# Mapping a minibinder's interface with an Actinotalea stress protein

The starting design was a 76-residue minibinder that laid two helices against a stress protein from Actinotalea.

Target sequence: MSAQIIHVVLVRWAATAAPDVVARFDAAARVVRETIPGVLEVAHGPSVSVENLEQGYDYALHVRFADAAARDAYLPHPSHVPLAELIVANAETFVVFDLAVGDAS

Starting design: SLTREERRRQLEQLLRDHHANRAQVQNMIEYVKRLRREAESRGDKEMYAEGIERYKGMRDVEDAKIRRVIELLRAL

The two are predicted to dock like this:
């Protein structure tokens, strides 16, 4: 049994980001959740941390995959492309971090 | 407000970020090209071809970001 993958993207929105970027992000994330096989969970939103340690990263995307193969298929998937486009067009910068987790949850 | 030196360091870091992002977009272009070659159906090949063109657009956006940062660095 392969480990599940959690894919984390932290985004720092550019000052020039479209005012509706979050609404468009939400719509694209729903399509990902509804259409891409092996996507188990999609969560996204602004930071609600009270520690003031975001270092300018003010938005996050979390995607949990059934296994590494599902994550690999997600990256080029046509339903994922609009989400990637929104980040590229509207972020000043972003970081990506993937971790493997057990299949219990 | 930032000093000129602080602003230079920020722009240099941003330039590194944009180059890394562009490289990853290029990696995705090459990966999707392979998926297109290996796809069995014409529908899948057309789907991947569209994806490739959209990734090339994202590469163009990263290229524009790089040019903008270089312009800002030259203006310091």
């Amino acid at each position: 049994m392969s480990a599940q993958i959690i894919h984390v993207v932290l985004v720092r929105w550019a000052a020039t980001a479209a005012p509706d970027v979050v609404a468009r992000f939400d719509a694209a994330a729903r399509v990902v959740r509804e259409t891409i096989p092996g996507v188990l969970e999609v969560a996204h939103g602004p930071s609600v941390s009270v520690e003031n340690l975001e270092q300018g990263y003010d938005y996050a995307l979390h995607v949990r995959f059934a296994d590494a193969a599902a994550r690999d298929a997600y990256l080029p998937h046509p339903s994922h492309v609009p989400l990637a486009e929104l980040i590229v067009a509207n972020a000043e910068t972003f970081v990506v971090f993937d971790l493997a987790v057990g299949d219990a949850s | 407000s930032l000093t000129r030196e602080e602003r230079r360091r920020q722009l240099e870091q941003l330039l590194r970020d944009h180059h890394a992002n562009r490289a990853q977009v290029q990696n995705m272009i090459e990966y999707v090209k392979r998926l297109r070659r290996e796809a069995e159906s014409r529908g899948d090949k057309e789907m991947y071809a569209e994806g490739i063109e959209r990734y090339k657009g994202m590469r163009d956006v990263e290229d524009a970001k790089i040019r903008r940062v270089i312009e800002l660095l030259r203006a310091l």

On the binder's first helix, L14, D17 and N21 met E92, T93 and F94 of a target strand, while M28, Y31, V32 and L35 gathered around the target's L75 and P76. The second helix followed a helical stretch of the target, placing M47 against P78, R54 against V81 and E85, and M58, V61 and E62 around V88. Binder Y55 and K65 formed hydrogen bonds to the target's backbone.

All structures and outcomes here were computed rather than measured, so every statement about binding is a prediction. Each round tested a mutation on the baseline, the best design up to that point, and only a predicted gain was carried forward.

## Target V88 and the nearby strand

In round 1, E62→A scored below the baseline. The glutamate, on the binder's second helix, had rested against target V88, whereas alanine kept no steady contact with the target. Its methyl group was probably too short to reach the valine.

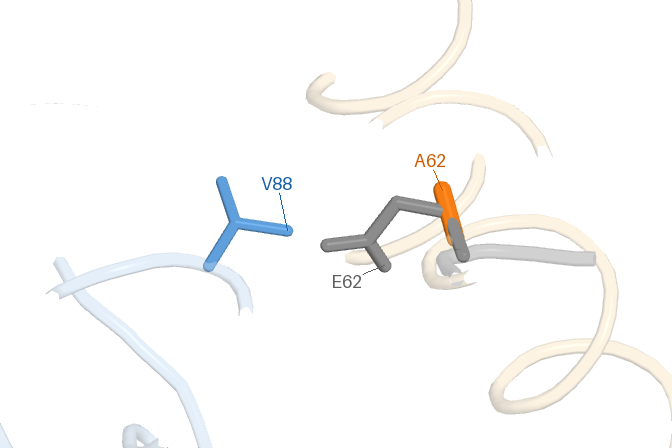
E62→A near target V88, with the old side chain in gray, the new one in orange and target residues in blue. Only one of the repeated predictions is pictured each time, with dashes for its possible hydrogen bonds; some don't hold up in repeat predictions, and the text doesn't count them.

Round 2 tested L14→S on the first helix and left the prediction essentially unchanged. Serine replaced leucine's packing against target E92 with a hydrogen bond to the same residue, and binder N21 gained a hydrogen bond to the backbone of target F94. These polar contacts may have offset the lost packing. L14 stayed.

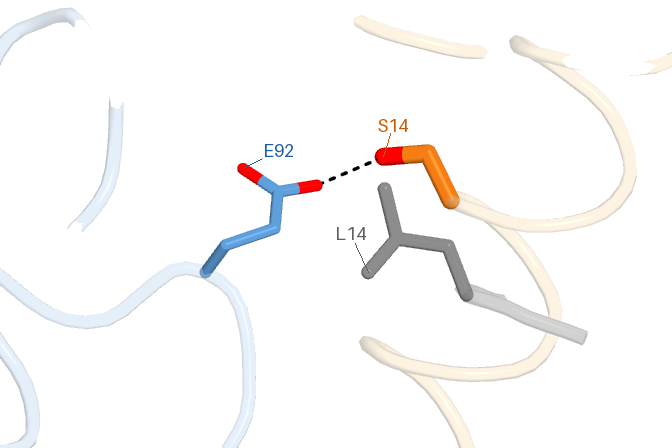
L14→S beside target E92.

D17→G, in round 3, brought a predicted loss. Aspartate had both hydrogen-bonded to target T93 and packed against it, and glycine did neither. Losing those contacts was the likeliest cause, although glycine also tends to destabilize a helix.

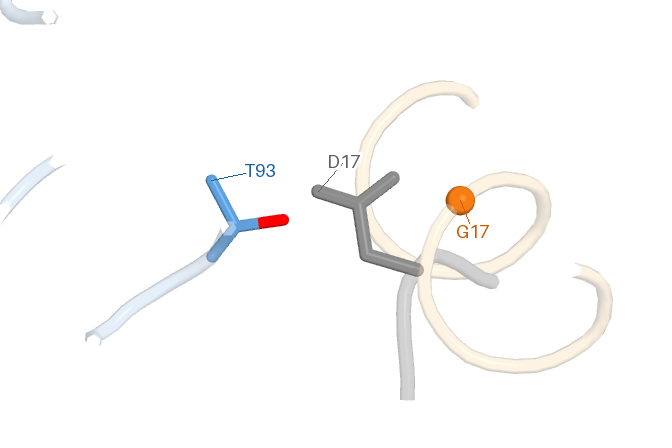
D17→G shown with target T93.

## Around target P76, P78 and V81

Round 4 introduced Y31→F, which scored above the baseline and was kept. Without its hydroxyl, this first-helix ring still lay against target P76 and now also touched D72. The hydrogen bond from binder N21 to the target F94 backbone appeared too. Since that bond had brought no net gain in round 2, the broader ring packing was a plausible contributor.

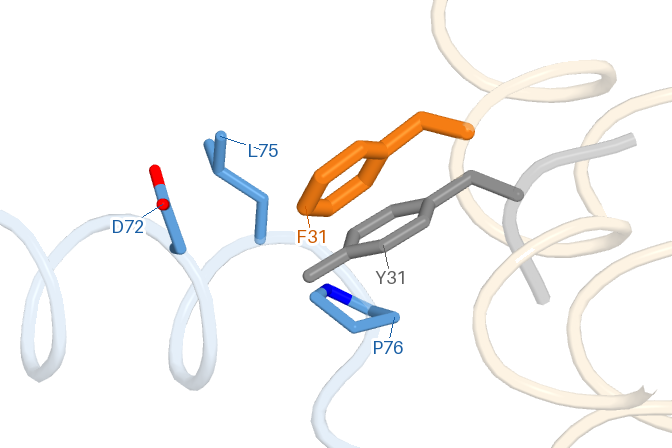
Y31→F among target D72, L75 and P76.

In round 5, G51→V gave a predicted gain and joined the baseline. Glycine had offered no steady contact from this point on the second helix, but valine reached target P78 and V81, probably filling a gap over their nonpolar side chains. Elsewhere, the model gained a hydrogen bond between binder D17 and target T93, as seen in the starting design. The gain came even though binder N21 lost its bond to target F94, and binder F31 and Y48 lost their packing against target D72 and P76, respectively.

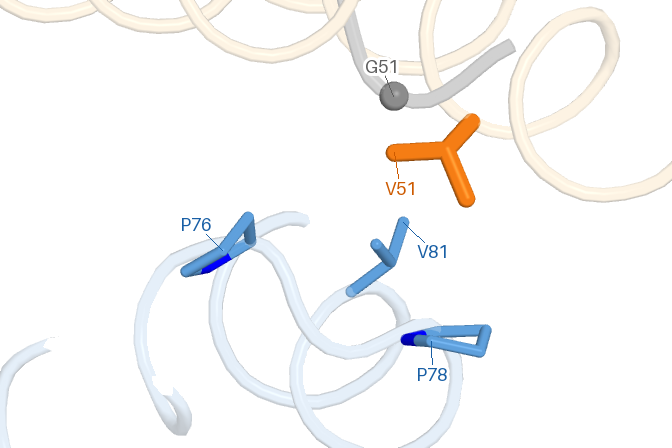
G51→V facing target P76, P78 and V81.

R54→L scored far below the baseline in round 6. From the second helix, arginine had lain along target V81 and E85 and formed a salt bridge with the latter. Leucine retained only the V81 contact, and binder D17 lost its hydrogen bond to target T93. New contacts from binder N21, V51 and Y55 to target F94, P76 and H80, respectively, did not compensate, suggesting that engagement of E85 mattered.

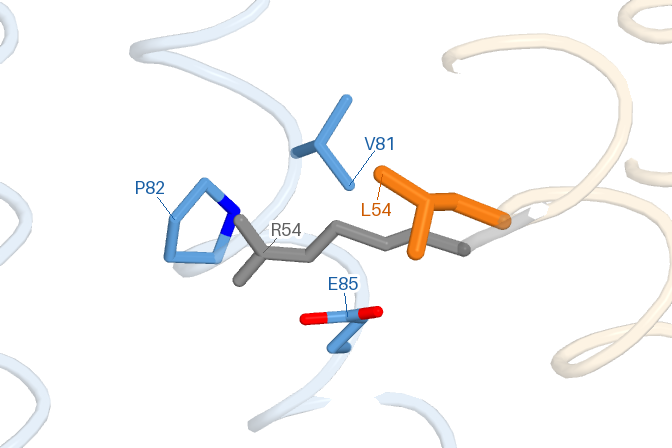
R54→L alongside target V81, P82 and E85.

## Target F94 and V88

Round 7 made the mutation N21→H, a predicted gain that was carried forward. Asparagine had only packed against target F94 in the baseline, while histidine both packed there and hydrogen-bonded to its backbone. Binder L14 also gained contact with target T93. The compact imidazole ring may have suited this site by combining a flat packing surface with a well-placed polar nitrogen.

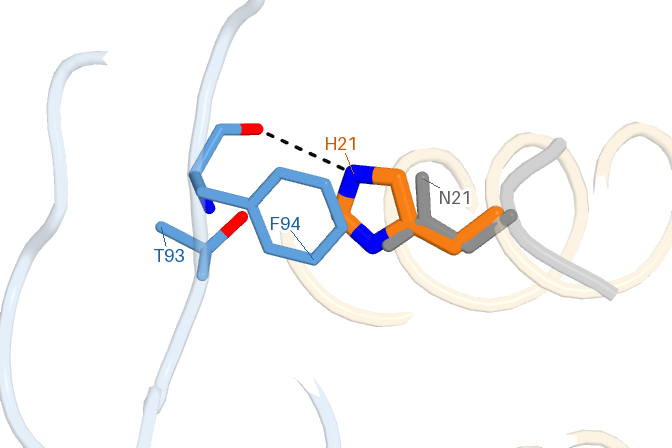
N21→H next to target T93 and F94.

With E62→H, round 8 scored about level with the baseline, and glutamate was retained. Histidine leaned on target V88 as glutamate had, which suggested that this contact did not depend on a negative charge.

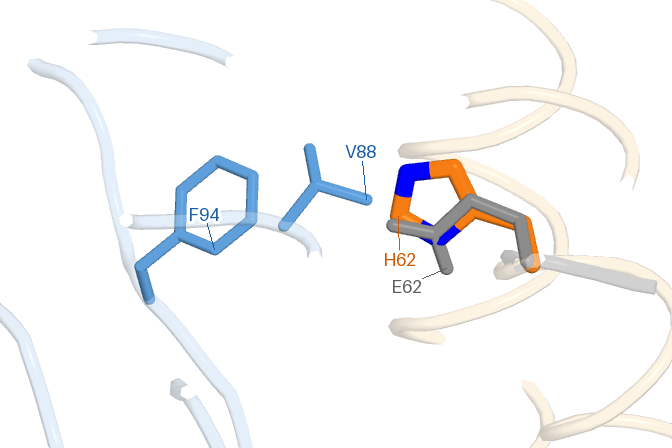
E62→H with target V88 and F94.

## The P76 loop and the E85 helix of the target

V32→E produced a predicted loss in round 9. Either side chain touched target P76 from the first helix, and binder Y55 even gained packing against target V81, so the contacts alone did not explain the result. One possibility was the cost of drawing a carboxylate out of water to sit beside a nonpolar proline ring.

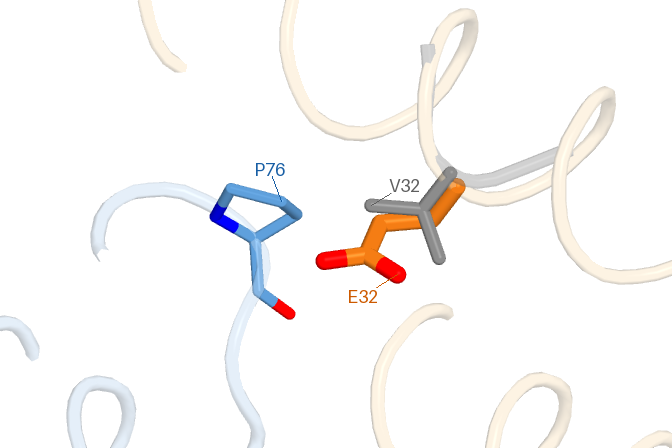
V32→E beside target P76.

In round 10, R54→I scored below the baseline. Isoleucine preserved the packing against target V81 and E85 but could not form the salt bridge. Covering the same residues was apparently no substitute for pairing with the glutamate's charge.

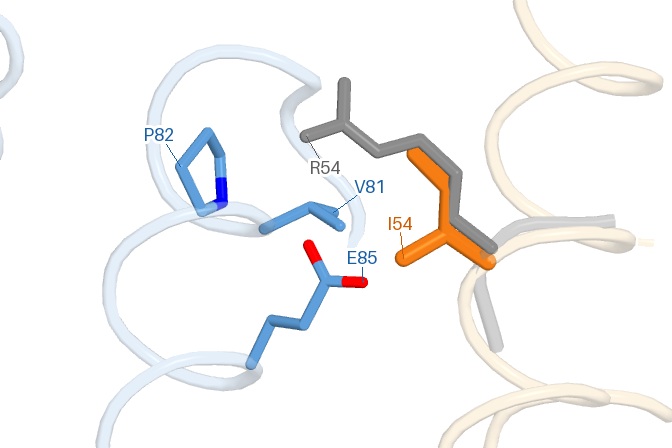
R54→I near target V81, P82 and E85.

Round 11 tried R54→W, also a predicted loss. The large indole ring touched target V81 and E85, as arginine had, yet the salt bridge was again absent. Added bulk did not seem to make up for the missing positive charge.

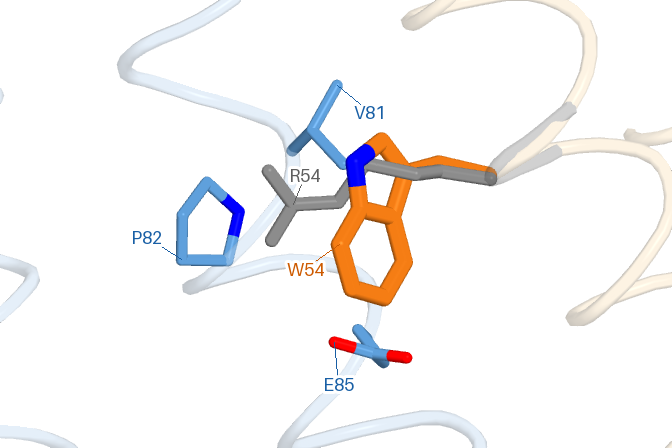
R54→W shown with target V81, P82 and E85.

The reversion F31→Y in round 12 made no appreciable difference, so F31 remained. Tyrosine kept the contact with target P76 and added a hydrogen bond to the backbone of D72. Phenylalanine's advantage in round 4 thus seemed to depend on its surroundings, perhaps because its own packing against D72 had since disappeared.

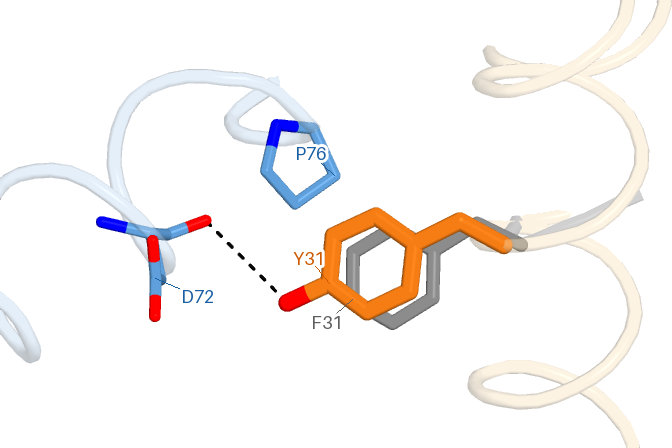
F31→Y beside target D72 and P76.

## Along the target strand and the adjoining helix

L14→E scored below the baseline in round 13. Leucine had packed against target E92 and T93, whereas glutamate touched only E92 and brought its negative charge close to that residue's own. Because neutral serine had been tolerated here earlier, repulsion was a more likely explanation than the loss of leucine itself.

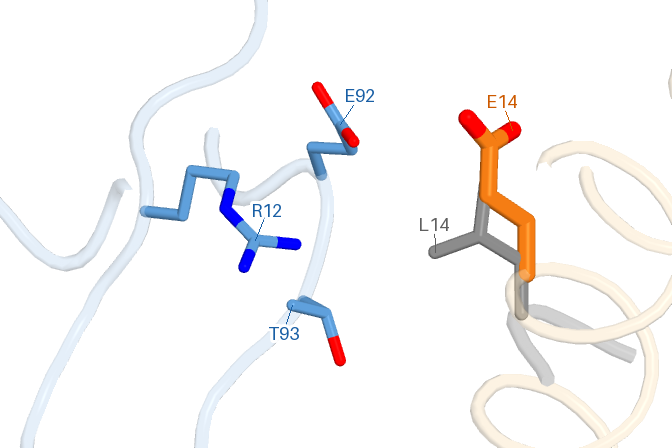
L14→E among target R12, E92 and T93.

Round 14, E62→Y, brought neither a predicted gain nor a loss and was not retained. The aromatic ring took over glutamate's contact with target V88, while binder L14 slipped away from target T93. Position 62 appeared to have room for a large side chain without benefiting from it.

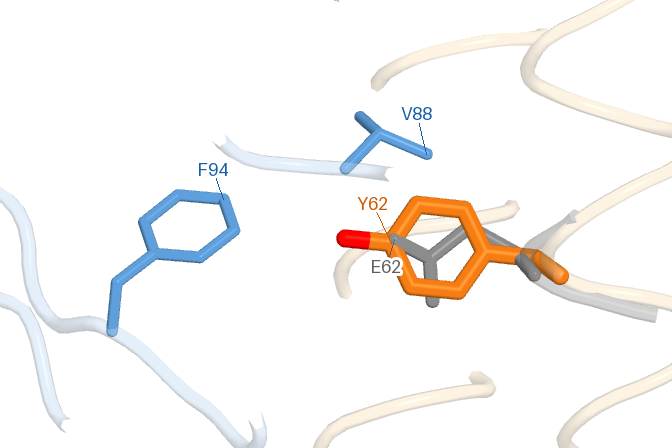
E62→Y near target V88 and F94.

A predicted loss followed R54→V in round 15. Even the short valine maintained contact with target V81 and E85, but it gave up the salt bridge. Every replacement tried here shared that defect despite differing in size and shape, which pointed to the charge pair as arginine's main advantage.

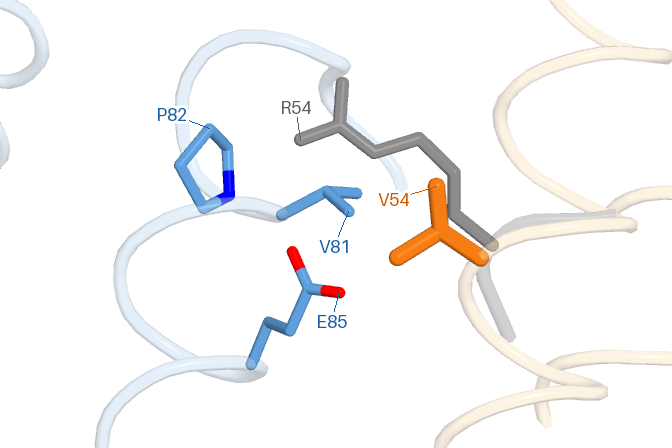
R54→V facing target V81, P82 and E85.

In round 16, D17→Y scored below the baseline. Tyrosine still lay against target T93 but lacked aspartate's hydrogen bond, and binder L14 lost its own contact with that threonine. Together with the glycine result, this suggested that position 17 needed a hydrogen-bonding group at a suitable distance, beyond simple packing.

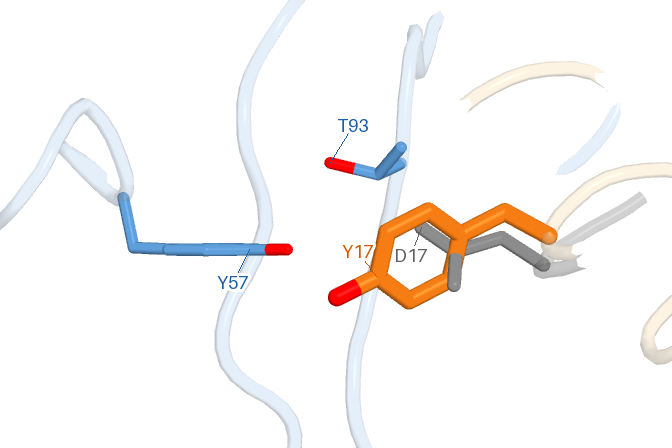
D17→Y with target Y57 and T93.

H21→Y led to a predicted loss in round 17. Tyrosine preserved both the packing and the backbone hydrogen bond at target F94, and added a hydrogen bond to T93, while binder D17 stopped packing against T93. The contacts gave no clear explanation, though the larger ring may have crowded the neighboring aspartate.

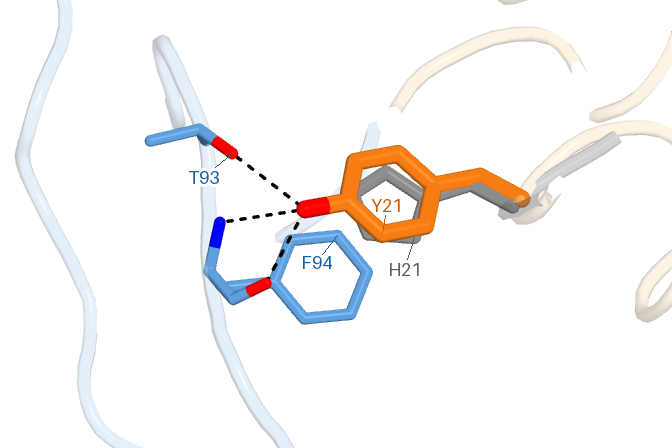
H21→Y alongside target T93 and F94.

Round 18 tested E62→L, which scored on a par with the baseline and was set aside. Like glutamate, histidine and tyrosine, leucine reached target V88. Only alanine had lost that contact and only alanine had scored lower, so reach seemed more important here than polarity.

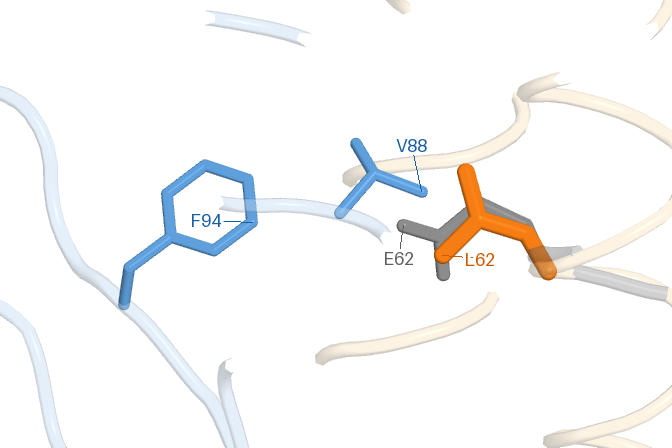
E62→L next to target V88 and F94.

In round 19, H18→Y left the prediction about where it was, and histidine was kept. This first-helix residue had only grazed target E92, whereas tyrosine hydrogen-bonded to its backbone. Meanwhile binder D17 lost its packing against target T93, and binder K65 lost its bond to the backbone of target A91. These changes may have cancelled out.

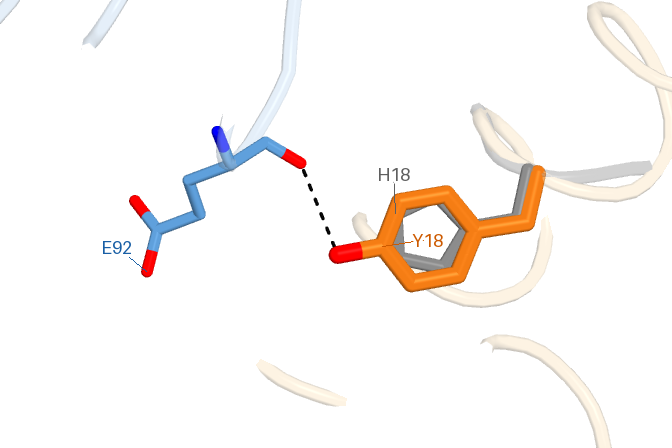
H18→Y beside target E92.

## What the target favored in a binder

The best design was the baseline established in round 7, carrying Y31→F, G51→V and N21→H. It scored far above the starting design, and its interface was predicted with confidence.

Final design: SLTREERRRQLEQLLRDHHAHRAQVQNMIEFVKRLRREAESRGDKEMYAEVIERYKGMRDVEDAKIRRVIELLRAL

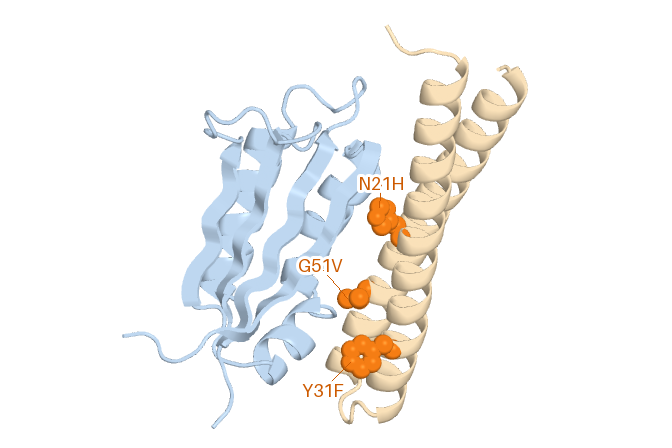
The whole final complex, with the target in pale blue, the binder in pale orange and side chains that differ from the start as orange spheres.

Along the target strand, the predictions favored closely fitted polar side chains: aspartate at binder position 17 to bond with T93, and histidine at 21 to pack against F94 and bond with its backbone. Over the target's prolines they favored nonpolar surface, with valine at 51 covering P78 and V81, and valine at 32 and an aromatic ring at 31 against P76. Phenylalanine and tyrosine were comparable at 31 in the final background. Binder M28, L35, M47, Y55, M58, V61 and K65 also contacted the target, but their preferences went untested.

On the target helix, the predictions favored arginine at binder position 54, paired with E85, and a side chain at 62 long enough to reach V88. They argued against hydrophobic replacements at 54, alanine at 62, glycine or tyrosine at 17, and tyrosine at 21. They also disfavored glutamate at 14, beside the target's acidic E92, and at 32, against its nonpolar P76.